# A helical minibinder against a Bacteroidota thiol:disulfide interchange protein

This site on a thiol:disulfide interchange protein from Bacteroidota posed a problem of mixed chemistry. A nonpolar patch of proline, phenylalanine and leucine lay among lysines, threonines and a glutamate, so a binder had to cover it without stranding polar groups away from water. All structures and outcomes described here were predicted by computation, and none was measured.

Target sequence: MKRIITLALLITSSVFTFAQDETKVKLPDISLRNLYGETINIQDYGKNDKITILSFWATWCTHCKKELTNINEIYEDWVDEFGVELIAISIDNARNAAKVKPFSDGLGLEFEVLLDSNEELKRAMNVTNIPFTYIIDKSGNIVYKHQGYAEGDEYEIEDKLVELNK

Starting binder: QEEEEDLDFWEFWDRFDRAADEFVEEKGLSEEQAEEFYKEYVKLAGRFLKRYKKNGVSEEEFERFYEYFEAFLEEFAERVEEEEEQQ

The binder met the target through helices 2 and 3. Each mutant was made from, and compared with, the template, meaning the best design up to that point.

## The proline patch and its rim

The first mutant combined Glu35Tyr and Glu63Leu. Glu35, on helix 3, had only grazed target Ala98 and Pro102, while Glu63, on helix 4, had no stable target contact. Predicted binding improved, and the mutant became the template. Tyr35 lay against target Lys101 and Pro102 and hydrogen-bonded to target Asp105. An aromatic ring plausibly covered the proline better than a carboxylate, although neither mutation was tested alone.

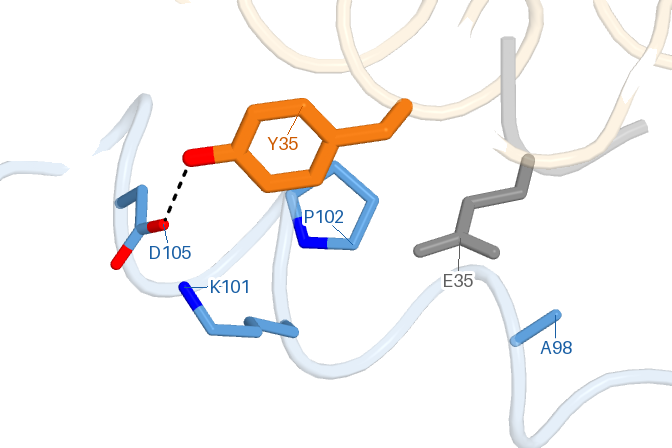
Glu35Tyr, with the old side chain in gray, the new one in orange, and target Ala98, Lys101, Pro102 and Asp105 in blue. Only one of the repeated predictions is pictured each time, with dashes for its possible hydrogen bonds; a bond that most other predictions lack is treated as absent in the text.

Glu3Arg changed a helix 1 residue outside the interface, and its partner Asp21Glu lengthened a helix 2 acid that had paired with target Lys99. This mutant ranked lower. Glu21 kept the salt bridge and Arg3 found no steady partner, so the contacts did not explain the result.

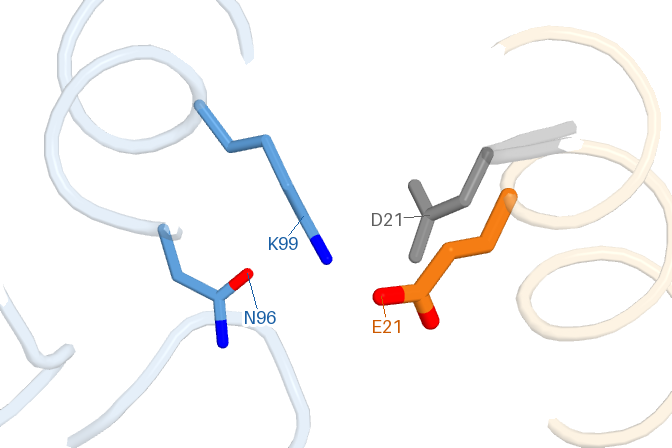
Asp21Glu beside target Asn96 and Lys99.

Glu3Gly, at the same outlying position, came with Val42Tyr on helix 3, where the valine had rested on target Phe103, Gly106 and Leu107. Predicted affinity rose sharply, and both mutations entered the template. Tyr42 covered target Pro102 and Phe103, while Gly3 stayed off the interface. Elsewhere, binder Asp14 gained a salt bridge to target Lys65 and binder Leu49 reached target Thr69, although binder Tyr35 lost target Lys101 and Asp105. The larger ring may have reseated both helices, but a contribution from Gly3 could not be excluded.

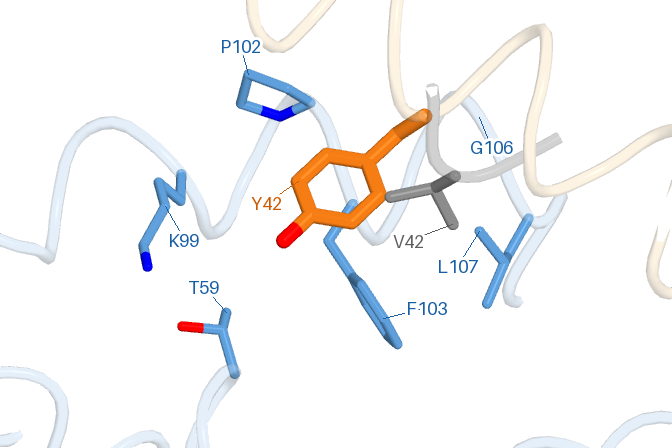
Val42Tyr among target Pro102, Phe103, Gly106 and Leu107.

## The helix 2 tryptophan and the edge of the patch

Trp10Phe was paired with Lys39Thr. Trp10 had lain across target Thr62, Lys65 and Lys66, and Lys39, on helix 3, against target Pro102. Predicted binding was essentially unchanged, so the template was retained. Phe10 held both lysines but not Thr62, and Thr39 still met the proline. A smaller ring appeared sufficient to cover the lysines' hydrocarbon stems.

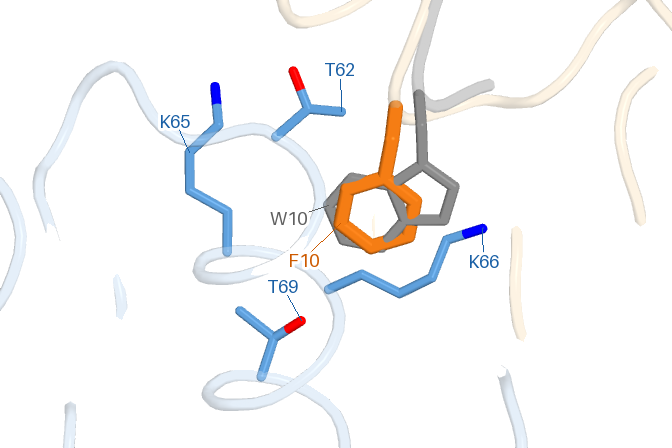
Trp10Phe beside target Thr62, Lys65, Lys66 and Thr69.

Lys39Thr, again replacing the lysine on target Pro102, was next combined with Glu2Asp at a noncontacting helix 1 position. The mutant ranked about level with the template. Asp2 made no lasting contact and Thr39 only brushed the proline, suggesting that close packing from position 39 mattered little.

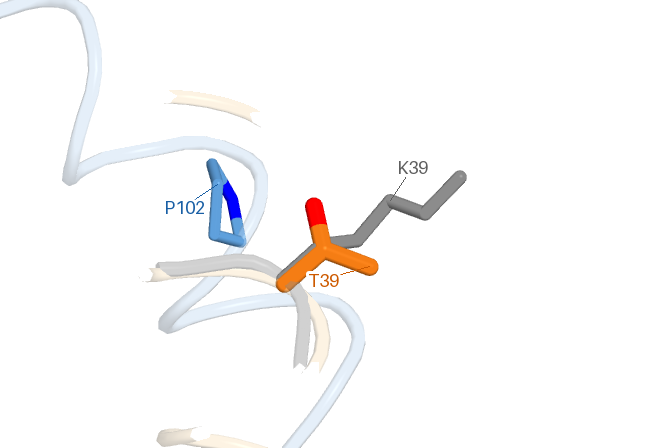
Lys39Thr next to target Pro102.

Glu2Asp then accompanied Trp10Phe, which again removed the indole from target Thr62, Lys65 and Lys66. There was no clear predicted gain or loss. Phe10 once more kept only the lysines, and binder Trp13 picked up target Lys65, as in the earlier Phe10 mutant. That neighbor may have compensated for the smaller ring.

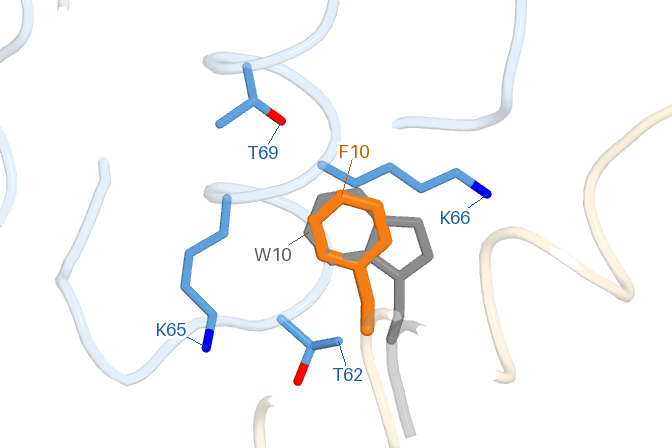
Trp10Phe facing target Thr62, Lys65, Lys66 and Thr69.

## The nonpolar center and the flanking lysines

Tyr42Lys and Gly46Asn both altered helix 3. Tyr42 had covered target Pro102 and Phe103, and Gly46 had skimmed target Gly106 and Leu107. The result was a large predicted loss. The binder could no longer be placed reliably, so no new contacts could be assigned. A charge on the nonpolar patch, crowding where glycine had left room, or both could have been responsible.

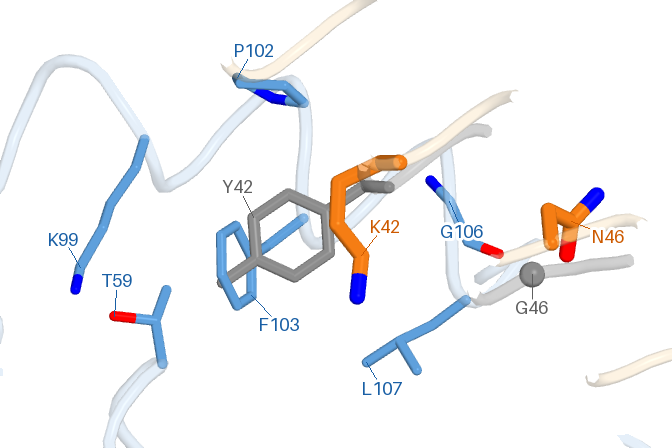
Tyr42Lys and Gly46Asn with target Pro102, Phe103, Gly106 and Leu107.

Asp17Leu replaced a helix 2 salt-bridge partner of target Lys65, while Tyr35Ala replaced a ring lying on target Pro102. Predicted affinity fell steeply. Leu17 made only glancing contact with target Thr59 and Lys65, and Ala35 hardly reached the proline. Losing a charge pair and nonpolar cover together probably explained the drop, in unknown proportions.

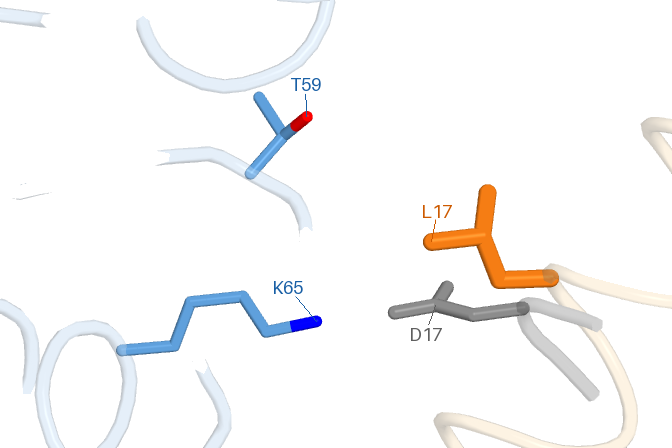
Asp17Leu near target Thr59 and Lys65.

Lys39Ser shortened the side chain on target Pro102, and Phe62Tyr added a hydroxyl to a helix 4 residue outside the interface. The pair was expected neither to help nor to hurt. Ser39 scarcely met the proline and binder Tyr62 remained uninvolved, again suggesting a tolerant position 39.

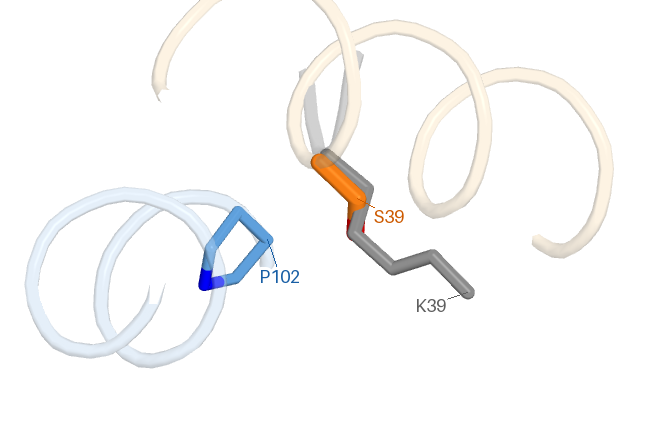
Lys39Ser next to target Pro102.

Asp17Glu and Asp21Glu extended the acids that had paired with target Lys65 and Lys99, respectively. Predicted affinity held about steady. Both salt bridges survived, presumably because the flexible lysines could accommodate an extra methylene. This hinted that Glu3Arg lay behind the earlier loss involving Asp21Glu, without proving it.

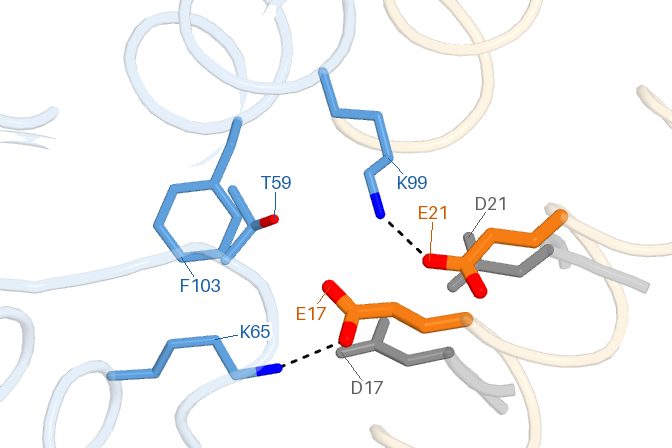
Asp17Glu and Asp21Glu with target Thr59, Lys65, Lys99 and Phe103.

Asp21Gln neutralized the partner of target Lys99, and Lys39Ile put a branched hydrocarbon in place of the lysine on target Pro102. The ranking barely moved, and the template stayed. Gln21 hydrogen-bonded to target Lys99, while Ile39 touched target Pro102 and Asp105. Either a neutral hydrogen bond sufficed at position 21, or added contacts along helix 3 offset the missing charge.

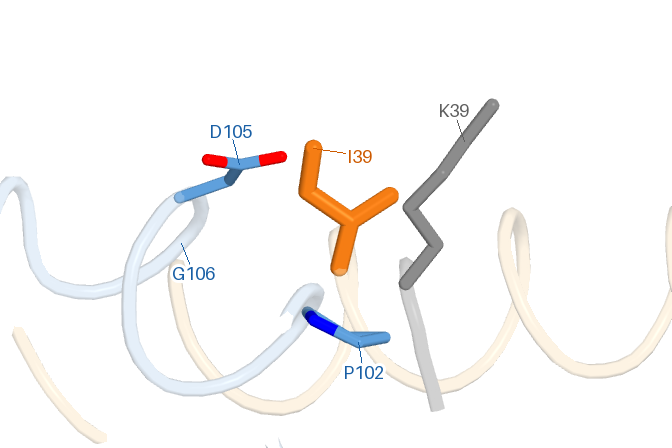
Lys39Ile beside target Pro102, Asp105 and Gly106.

## Along the target's polar helix

Asp21Val was combined with Leu49Pro. Asp21 had formed the salt bridge to target Lys99, and Leu49, on helix 3, had spanned target Thr69 and Leu107. Predicted binding was greatly reduced. Val21 hardly touched the lysine, Pro49 had no stable contact, and binder Lys53 lost its packing against target Thr69 and Glu73. Proline lacks a backbone amide hydrogen and may have distorted the helix, while valine offered the lysine no polar partner.

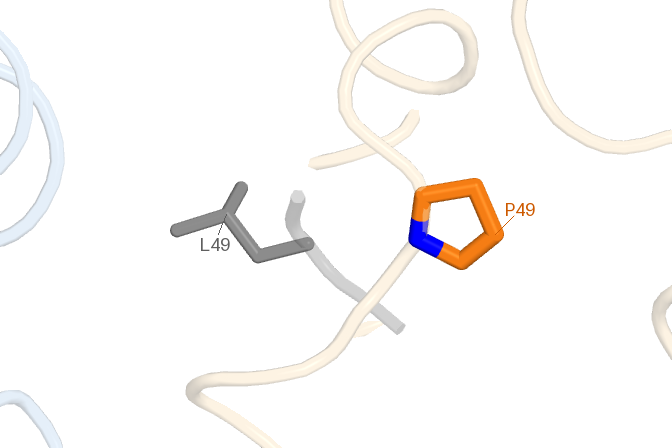
Leu49Pro, with the previous binder superimposed on the new pose.

In the Asp14His and Leu49Trp mutant, rings replaced both the helix 2 acid that had bonded to target Thr62 and Lys65 and the leucine on target Thr69 and Leu107. These mutations were expected to hurt. His14 kept only a faint contact with the target's Thr62. Trp49 lay on target Thr69 and Glu73, and neither it nor binder Trp13 retained target Leu107. Lost polar bonds and an oversized indole were both plausible causes.

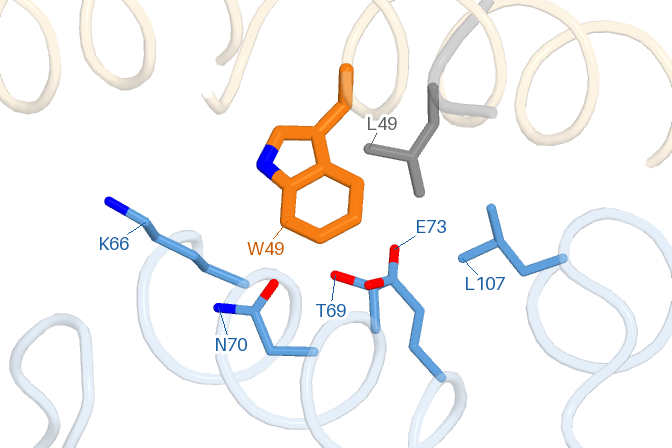
Leu49Trp among target Lys66, Thr69, Asn70, Glu73 and Leu107.

Asp14Gln exchanged the same partner of target Thr62 and Lys65 for an amide, while Tyr35Asp exchanged the ring on target Pro102 for an acid. Predicted affinity fell. Gln14 made neither the hydrogen bond nor the salt bridge, and Asp35 only grazed the proline. Either change could have mattered, since each gave up its predecessor's interactions.

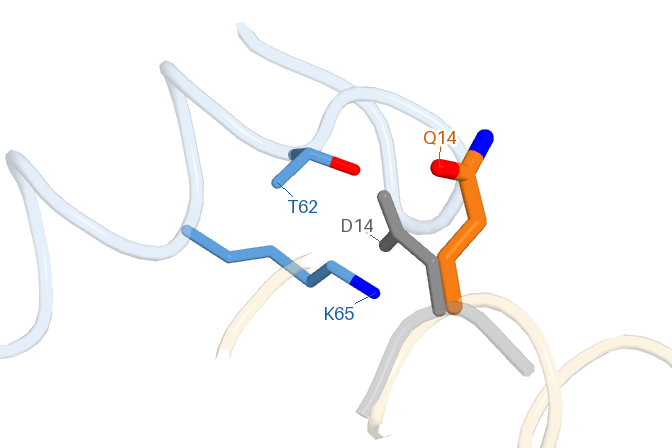
Asp14Gln facing target Thr62 and Lys65.

Tyr38Phe and Lys53Ile removed polar tips from helix 3. Tyr38 had leaned on target Lys99 and Pro102, and Lys53 had lain along target Thr69 and Glu73 while hydrogen-bonding to target Asn70. The mutant ranked lower than the template. Both new residues preserved the packing, but the bond to Asn70 disappeared, as did the salt bridge from binder Asp14 to target Lys65. The lysine's amino group seemed the likelier loss, although the tyrosine hydroxyl was not tested separately.

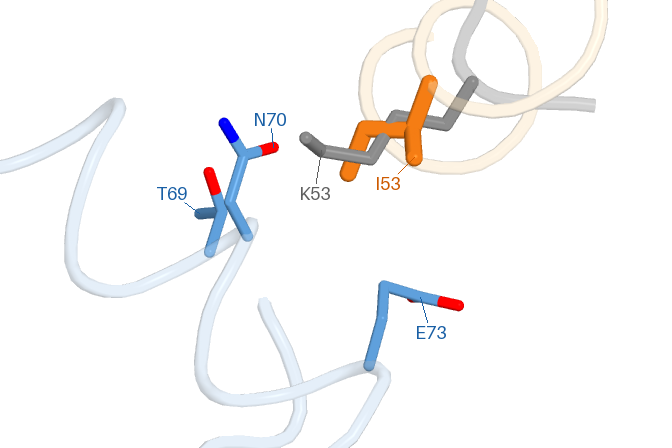
Lys53Ile beside target Thr69, Asn70 and Glu73.

## The whole interface

The best design carried Glu3Gly, Glu35Tyr, Val42Tyr and Glu63Leu. It ranked far higher than the starting binder, and its interface was predicted with confidence.

Final binder: QEGEEDLDFWEFWDRFDRAADEFVEEKGLSEEQAYEFYKEYYKLAGRFLKRYKKNGVSEEEFLRFYEYFEAFLEEFAERVEEEEEQQ

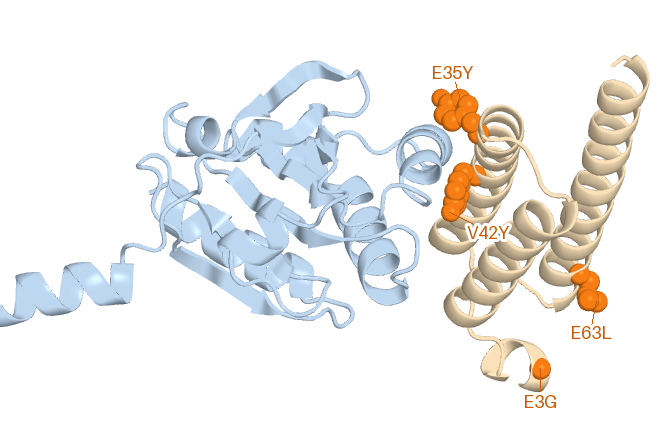
The final complex, with the target in pale blue, the binder in pale orange, and side chains that differ from the start as orange spheres.

The predictions favored aromatic cover of the target's Pro102 and Phe103 patch, supplied by binder tyrosines 35, 38 and 42, with binder Leu49 spanning target Thr69 and Leu107. Around these they favored polar partners: acids at binder positions 14 and 17 for target Lys65, an acid or glutamine at 21 for target Lys99, and lysine at 53 for target Asn70. Binder position 10 accepted tryptophan or phenylalanine, and 39 tolerated every replacement tried.

Because mutations came in pairs, the warnings remained provisional. The predictions argued against lysine at binder position 42 together with asparagine at 46, proline or tryptophan at 49, small or acidic residues at 35, loss of the acid at 14, and purely nonpolar side chains at 17, 21 or 53.